Mutations of a nanobody directed at thymidylate kinase

The target was thymidylate kinase from Acetobacteraceae, an enzyme that phosphorylates thymidine monophosphate on the route to DNA synthesis. The site spanned several helices and loops, mixing hydrophobic side chains with charged groups and accessible backbone. All structures and outcomes described here were predicted by computation, and none was measured.

Target sequence: MCGEHVGGKCAVSTRHGVFITLEGGEGVGKSTAALRLTALLREAGHEVVATREPGGTPGAEAIRALLLNADTELTAMAQTMLHFAARADHVARVIRPALARGAVVICDRYSDSTMAYQAYGMGVEIGAVAALTRLIGLTPDITFMLEVPEFVSKLRLNLRGEASDRYERMDAEVMARIAQGFRAIAAAEPARCVVLDGTAPPAEVAARMRGIIQARTGR

Starting nanobody sequence: QVKLQESGGGLVQPGESLTLSCAVSVRYLDAYVLGWYRQAPGKQREMVASILTNGRAHYLDSVKGRFTVSRDNTKNTVKLQMNSLKPEDTAIYYCNANRLNVLGGYSYWGQGTQVTVSS

In silico complex, binder last:
Amino acid sequence: MCGEHVGGKCAVSTRHGVFITLEGGEGVGKSTAALRLTALLREAGHEVVATREPGGTPGAEAIRALLLNADTELTAMAQTMLHFAARADHVARVIRPALARGAVVICDRYSDSTMAYQAYGMGVEIGAVAALTRLIGLTPDITFMLEVPEFVSKLRLNLRGEASDRYERMDAEVMARIAQGFRAIAAAEPARCVVLDGTAPPAEVAARMRGIIQARTGR
Amino acid sequence: QVKLQESGGGLVQPGESLTLSCAVSVRYLDAYVLGWYRQAPGKQREMVASILTNGRAHYLDSVKGRFTVSRDNTKNTVKLQMNSLKPEDTAIYYCNANRLNVLGGYSYWGQGTQVTVSS
Repeated sequence: MCGEHVGGKCAVSTRHGVFITLEGGEGVGKSTAALRLTALLREAGHEVVATREPGGTPGAEAIRALLLNADTELTAMAQTMLHFAARADHVARVIRPALARGAVVICDRYSDSTMAYQAYGMGVEIGAVAALTRLIGLTPDITFMLEVPEFVSKLRLNLRGEASDRYERMDAEVMARIAQGFRAIAAAEPARCVVLDGTAPPAEVAARMRGIIQARTGR
Repeated sequence: QVKLQESGGGLVQPGESLTLSCAVSVRYLDAYVLGWYRQAPGKQREMVASILTNGRAHYLDSVKGRFTVSRDNTKNTVKLQMNSLKPEDTAIYYCNANRLNVLGGYSYWGQGTQVTVSS
């Protein structure tokens, strides 16, 4: 069956986009993996839209700036809702149009990050985050969850100079809860989520992601 | 500027109880994960108890059943009830408040209060 019908002829652009997200706590190598995966997919001839959240549109970037502002004290629920407001704009203006034209979208953080950080890390109700996720209405085709042992995460953060008193002392216990949150999400959705070893060389991690995308989607 | 002030420390005998309290100068305490940490001389600081924005609590194994953390978001306080105290509980106890999201976070500490349990 032709996937699109216009004037009695099969439309040339019937291919589907693929929505991929990268997830994981601090120090797991997400940014490097995203960059390498993007290059591999472009070398294979695919249109790739590489993006991140919160952000990706002028409106979502404004919300990102509000979330960064320490002087704007917000309840945990208000922060959660702002993450989803940025997501709604990003999905409508960037992600869905890219998928509609057949692009591969690689998004660094998405709804799973909000669940891990805001619900598991801070204590926002899981049901509330789940309800907001349903309202967005767009689920990734594949989510790569990068993991490292806790000691590796701490070592990487210390070596990168992200060890501010603002971040490091708080993050030991909170980082463990966030990591547990990502593991719980992956366990609940094994068809969508693929757990990867973030201690492997970045090129190897990217090659594994590339192979899984090929196997599952033909891209 | 977030300020945390601990009170309630002191010298006690084994088996006695103490209540630590921490006043937290914020507008919305429910935006924060709160906790109590302790540091004994020559030891690394360790988490004793934490309490999430929804009231769920987590404890160091060695204090489970003896210590109880609680929060009052109306009075902007977090408390640690310490029962059946042992000499091993001797340390400086610090109040801690954390707020974070995927972009980073804010961690704030009190100056600490000494708890000494006689051997």

Residues were numbered sequentially along each chain, without an antibody scheme. Each trial mutated the running best, initially the starting nanobody, and its mutations were kept only if it scored above that design.

1. Leucine 52 to isoleucine, asparagine 98 to serine and leucine 103 to proline together scored below the running best. In the binder's CDR3 loop, Leu103 had rested against target Pro54, Arg64, Leu67 and Leu68, whereas proline only grazed the site, a likely cause of the decline. Binder Ile52 preserved the contacts with target Gly123 and Arg177, and Ser98 found no steady partner.

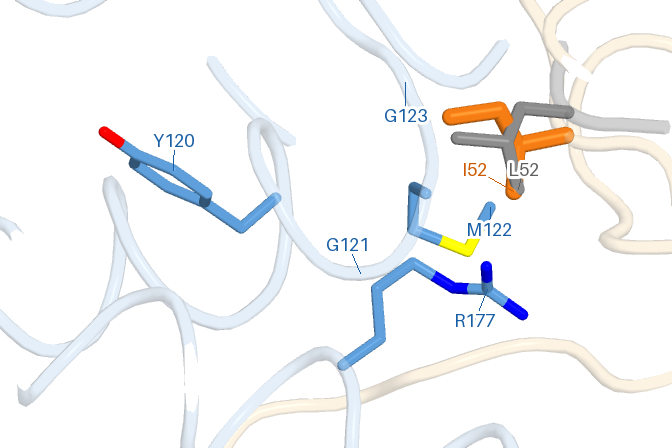
Leucine 52 (gray) to isoleucine (orange), with target Met122, Gly123 and Arg177 in blue. The close-ups each come from a single predicted structure, whose polar contacts are dashed; the text follows the consensus of the predictions, so the two can differ.

2. Leucine 100 to isoleucine with serine 107 to proline scored about level with the running best. Binder Ile100 kept target Met122 and Val174 but lost Tyr117 and Met170. New contacts may have compensated: binder Pro107 met target Glu168, and binder Ser50 and His58 hydrogen-bonded to target Glu173.

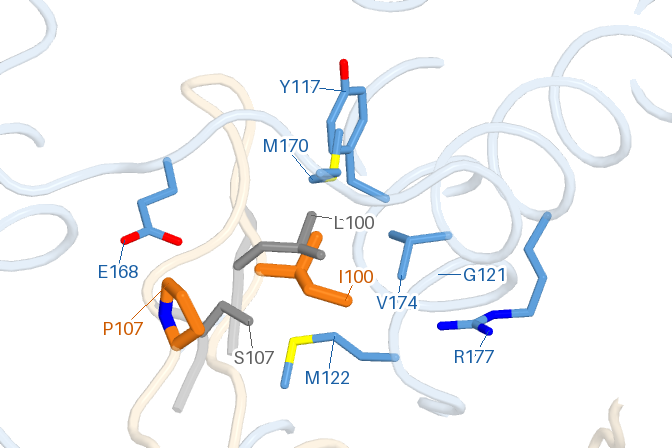
Leucine 100 to isoleucine and serine 107 to proline, with target Tyr117, Met122 and Glu168.

3. Alanine 31 to glycine with valine 102 to proline made little difference. Without its methyl group, binder residue 31 only brushed target Thr75. Binder Pro102 exchanged target Pro54 and Ser113 for His83 and a backbone hydrogen bond to Arg109, while staying against Tyr117.

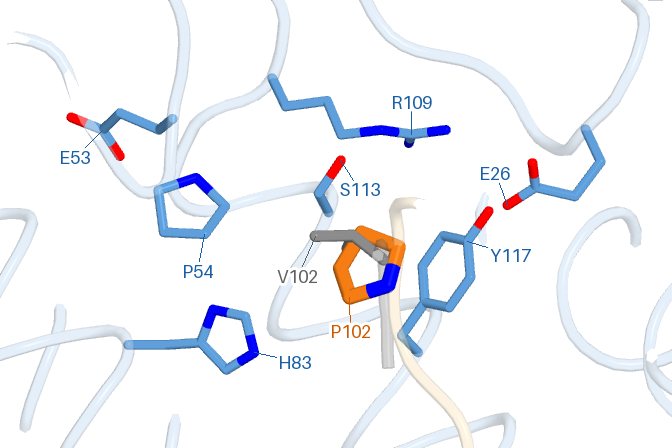
Valine 102 to proline, with target Pro54, His83, Arg109 and Tyr117.

4. Leucine 103 to valine with tyrosine 106 to histidine scored on a par with the running best. Binder Val103 kept leucine's neighbours and added a backbone hydrogen bond to target Arg166, suggesting that a shorter aliphatic group sufficed. Binder His106 stayed against target Ala70 but lost tyrosine's hydrogen bond to the Leu68 backbone.

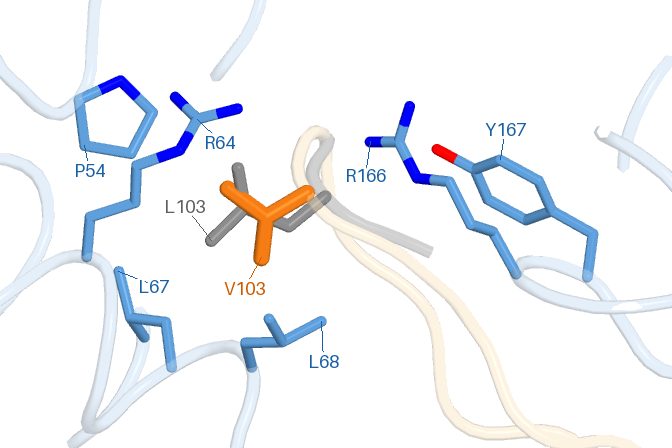
Leucine 103 to valine, with target Pro54, Leu67, Leu68 and Arg166.

5. Tyrosine 32 to lysine, valine 33 to leucine and asparagine 98 to tyrosine scored far below the running best. Binder Tyr32 had hydrogen-bonded to target Glu73, and binder Val33 had touched target Met122. The variant could not be placed reliably, so its contacts offered no explanation.

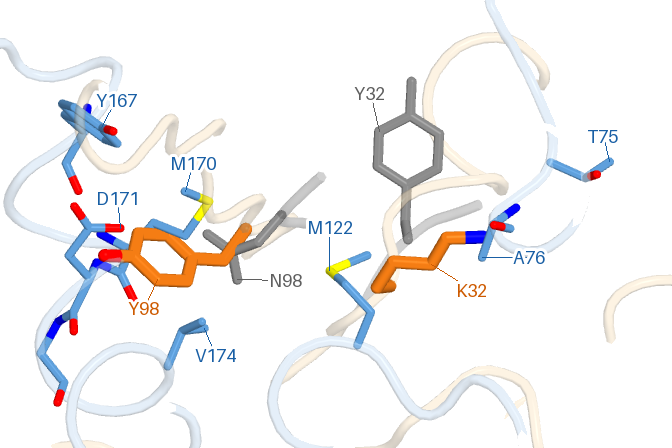
Asparagine 98 to tyrosine and tyrosine 32 to lysine, laid onto the earlier pose, with target Thr75, Met122 and Met170.

6. Combining tyrosine 32 to phenylalanine, leucine 52 to isoleucine and tyrosine 106 to methionine gave a design that scored far below the running best. The tyrosines' hydrogen bonds to target Glu73 and the Leu68 backbone disappeared, and their replacements made only glancing contact. Binder Ile52 kept its neighbours, so the tyrosine mutations seemed the likelier cause.

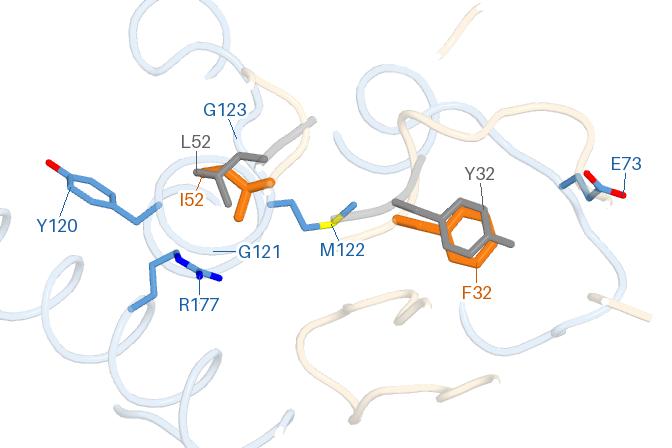
Leucine 52 to isoleucine and tyrosine 32 to phenylalanine, with target Glu73, Met122 and Arg177.

7. Asparagine 98 to leucine scored above the running best and was carried forward. The polar amide had only skimmed target Met122, whereas leucine settled against target Val174, taking over that contact from binder Leu100. A nonpolar side chain probably suited this hydrophobic patch better. Binder Ser50 also gained a hydrogen bond to target Glu173.

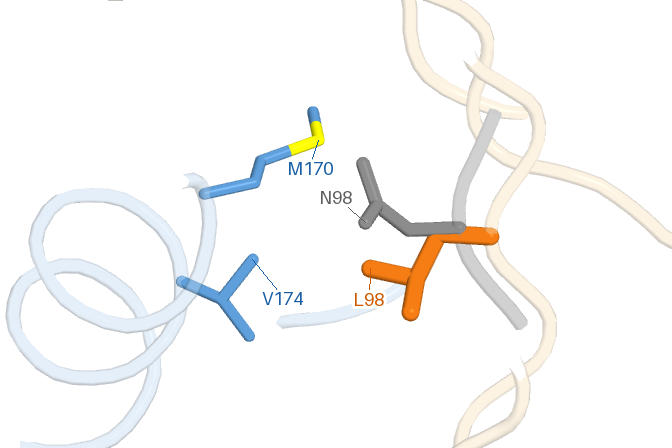
Asparagine 98 to leucine, with target Met170 and Val174.

8. Asparagine 101 to histidine scored below the running best. Asparagine had hydrogen-bonded to target Gln79 and the Leu67 backbone while touching His83. Histidine merely leaned on target Leu68, suggesting that its ring could not reproduce the small amide's bonding geometry.

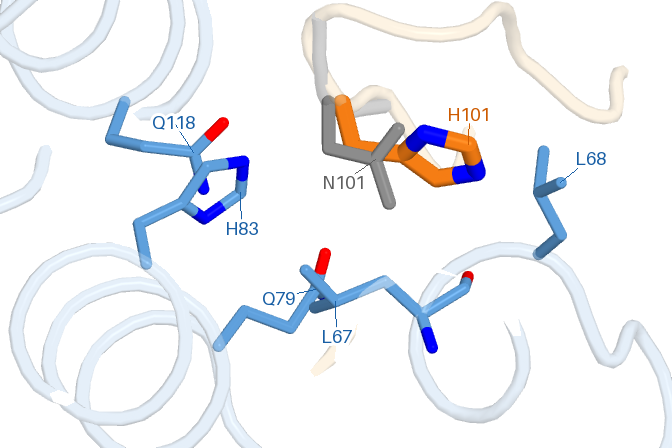
Asparagine 101 to histidine, with target Leu67, Leu68, Gln79 and His83.

9. Leucine 52 to aspartate, asparagine 101 to valine and serine 107 to threonine scored far below the running best. Binder Val101 lacked the amide's hydrogen bonds, and the short, charged Asp52 lost target Met122 and Arg177. Either loss could have outweighed the new contact between binder Thr107 and target Arg169.

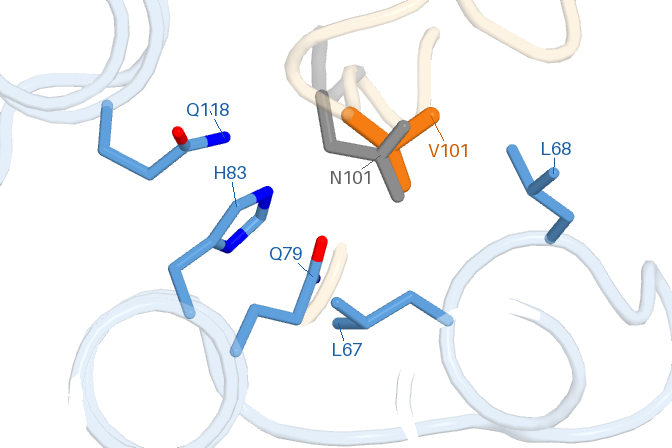
Asparagine 101 to valine, with target Leu67, Gln79 and His83.

10. With histidine 58 to tyrosine, leucine 103 to valine and tyrosine 106 to phenylalanine, the design scored above the running best and replaced it. Binder residue 58 shifted from target Glu173 to Arg177, a type of side chain that often pairs well with aromatic rings. Binder Phe106 gave up a hydrogen bond but spread across target Leu68, Asn69, Ala70 and Tyr167, while binder Val103 retained leucine's partners. No single mutation could be credited.

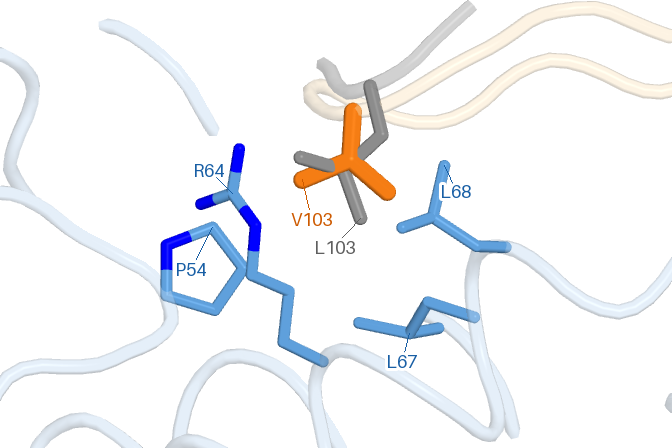
Leucine 103 to valine, with target Pro54, Arg64, Leu67 and Leu68.

11. Leucine 100 to phenylalanine with valine 102 to proline scored roughly even with the running best. Binder Phe100 reached target Gly121, Val174 and Ile178 but left Met170. Binder Pro102 gained target Arg109 but lost Pro54, Ser113 and a backbone hydrogen bond to His83, so gains and losses may have cancelled.

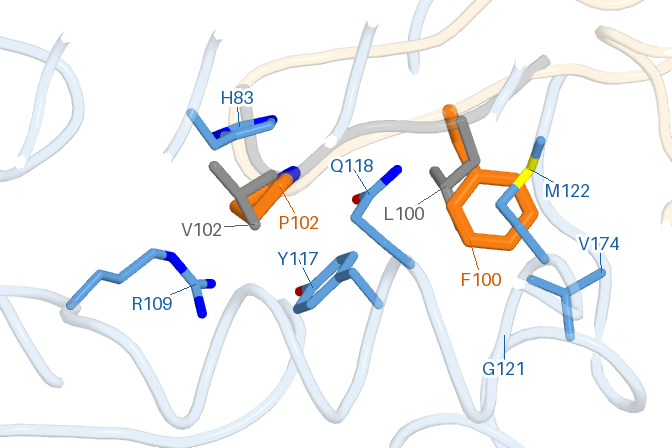
Leucine 100 to phenylalanine and valine 102 to proline, with target His83, Tyr117 and Val174.

12. Leucine 100 to phenylalanine with glycine 105 to alanine scored above the running best, and both were kept. Binder Phe100 retained target Tyr117, Met122 and Met170, adding Gly121, Val174, Ile178 and a backbone hydrogen bond to Gln79. Where glycine had scarcely reached target Glu168, alanine lay against target Arg169 and Met170, its backbone hydrogen-bonding to Arg169. Fuller hydrophobic burial, a stiffer loop or both may have helped.

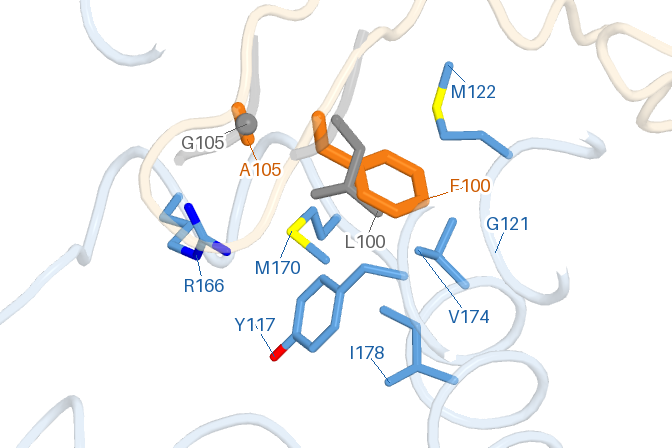
Leucine 100 to phenylalanine and glycine 105 to alanine, with target Tyr117, Met170 and Ile178.

13. Tyrosine 32 to leucine with phenylalanine 100 to asparagine scored far below the running best. Binder Leu32 lost the hydrogen bond to target Glu73, and the small, polar Asn100 only grazed the hydrophobic pocket that phenylalanine had occupied. Both losses plausibly contributed.

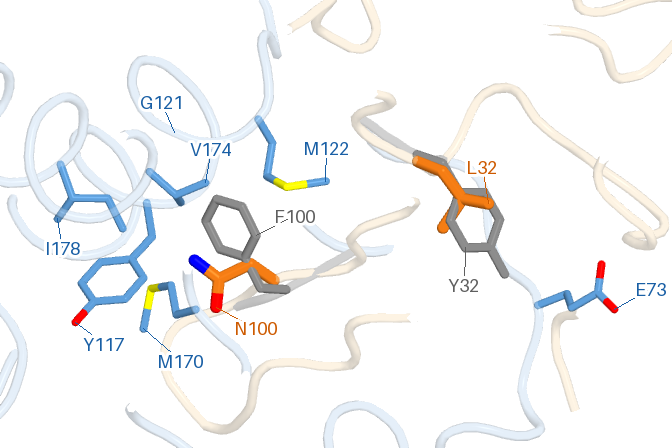
Phenylalanine 100 to asparagine and tyrosine 32 to leucine, with target Glu73, Tyr117 and Met122.

14. Phenylalanine 100 to methionine scored about level with the running best. Methionine lost target Met170 and the backbone hydrogen bonds but still reached target Tyr117, Gly121, Met122, Val174 and Ile178. The pocket apparently accepted hydrophobic bulk without requiring a ring.

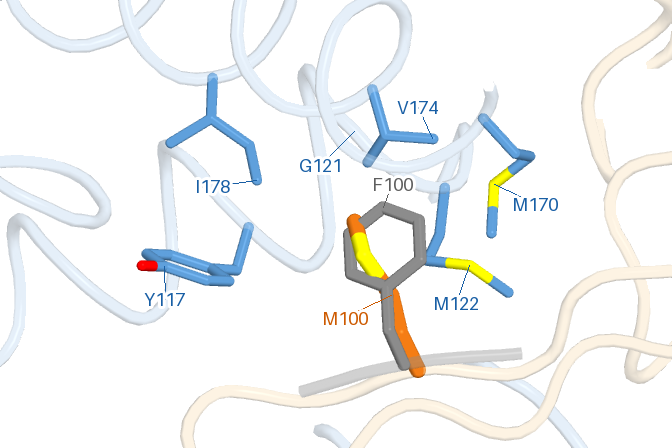
Phenylalanine 100 to methionine, with target Tyr117, Met122, Val174 and Ile178.

15. Valine 33 to asparagine left the standing essentially unchanged. Asparagine kept the contact with target Met122 and added a hydrogen bond to the Gly121 backbone. The cost of stripping water from the amide, or packing lost by binder Arg27 and Tyr28, may have offset that bond.

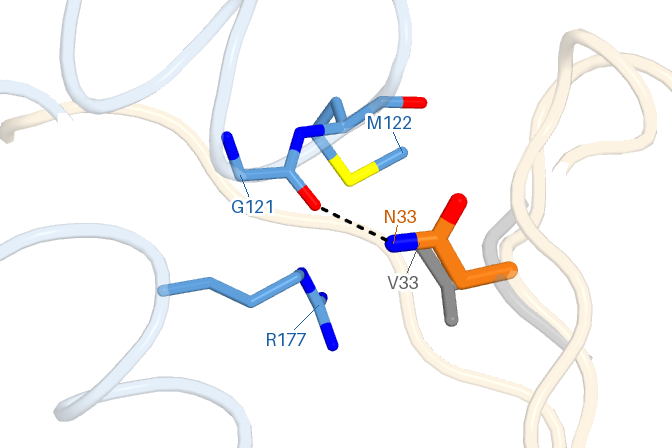
Valine 33 to asparagine, with target Gly121, Met122 and Arg177.

16. Alanine 31 to threonine, valine 33 to methionine and asparagine 101 to tyrosine scored far below the running best. Binder Tyr101 still hydrogen-bonded to target Gln79, but no longer to Arg166 or the Leu67 backbone. Binder residue 31 moved from target Thr75 to Leu74, and residue 33 from target Met122 to Val174. The lost bonds may have mattered, though the mutations' effects could not be separated.

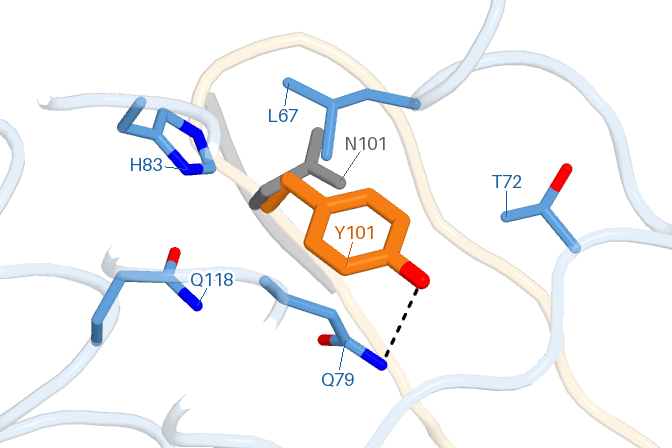
Asparagine 101 to tyrosine, with target Leu67, Gln79 and His83.

17. Leucine 98 to tyrosine with phenylalanine 100 to tryptophan scored below the running best. Binder Tyr98 replaced leucine's now faint contacts with packing against target Met170 and Val174 and a hydrogen bond to the Arg169 backbone. Binder Trp100 bonded to the backbone of target Tyr117 but lost Ile178, and binder Tyr37 and Ala105 lost some packing. The contacts did not clearly explain the decline.

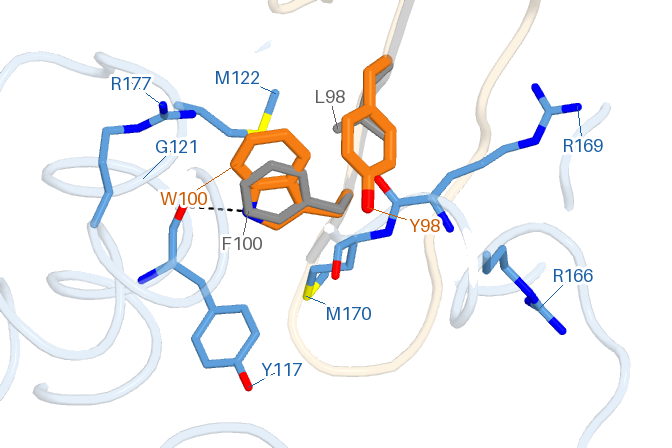
Phenylalanine 100 to tryptophan and leucine 98 to tyrosine, with target Tyr117, Arg169 and Met170.

The best design overall came from trial 12 and scored far above the start, with a confidently predicted interface. It carried histidine 58 to tyrosine, asparagine 98 to leucine, leucine 100 to phenylalanine, leucine 103 to valine, glycine 105 to alanine and tyrosine 106 to phenylalanine.

Final nanobody sequence: QVKLQESGGGLVQPGESLTLSCAVSVRYLDAYVLGWYRQAPGKQREMVASILTNGRAYYLDSVKGRFTVSRDNTKNTVKLQMNSLKPEDTAIYYCNALRFNVVGAFSYWGQGTQVTVSS

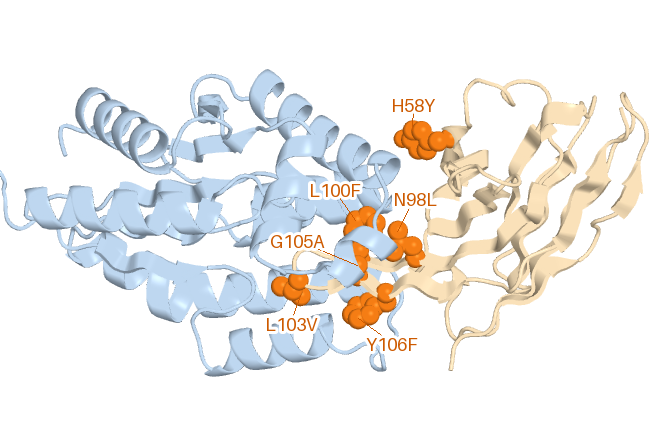
The final complex, with the target pale blue, the binder pale orange and the side chains that differ from the start as orange spheres.

The predictions favored a largely hydrophobic CDR3 arranged around a polar anchor, binder Asn101, which hydrogen-bonded to target Gln79 and the Leu67 backbone. Binder position 100 suited a sizeable nonpolar residue, such as phenylalanine or methionine, against target Tyr117, Met122 and Val174. Leucine was favored over asparagine at 98, valine or proline served at 102, and valine or leucine at 103. Binder Tyr58, Ala105 and Phe106 were favored as parts of combinations. Outside CDR3, binder Tyr32 held target Glu73, while binder Leu52, Thr53 and Asn54 engaged the stretch around target Met122 and Gly123.

The predictions disfavored every design that replaced binder Asn101 or Tyr32, although Tyr32 was never mutated alone. They also disfavored combinations containing aspartate at 52, tyrosine at 98, asparagine or tryptophan at 100, or proline at 103. Extra bulk or an extra hydrogen bond did not in itself ensure better predicted binding.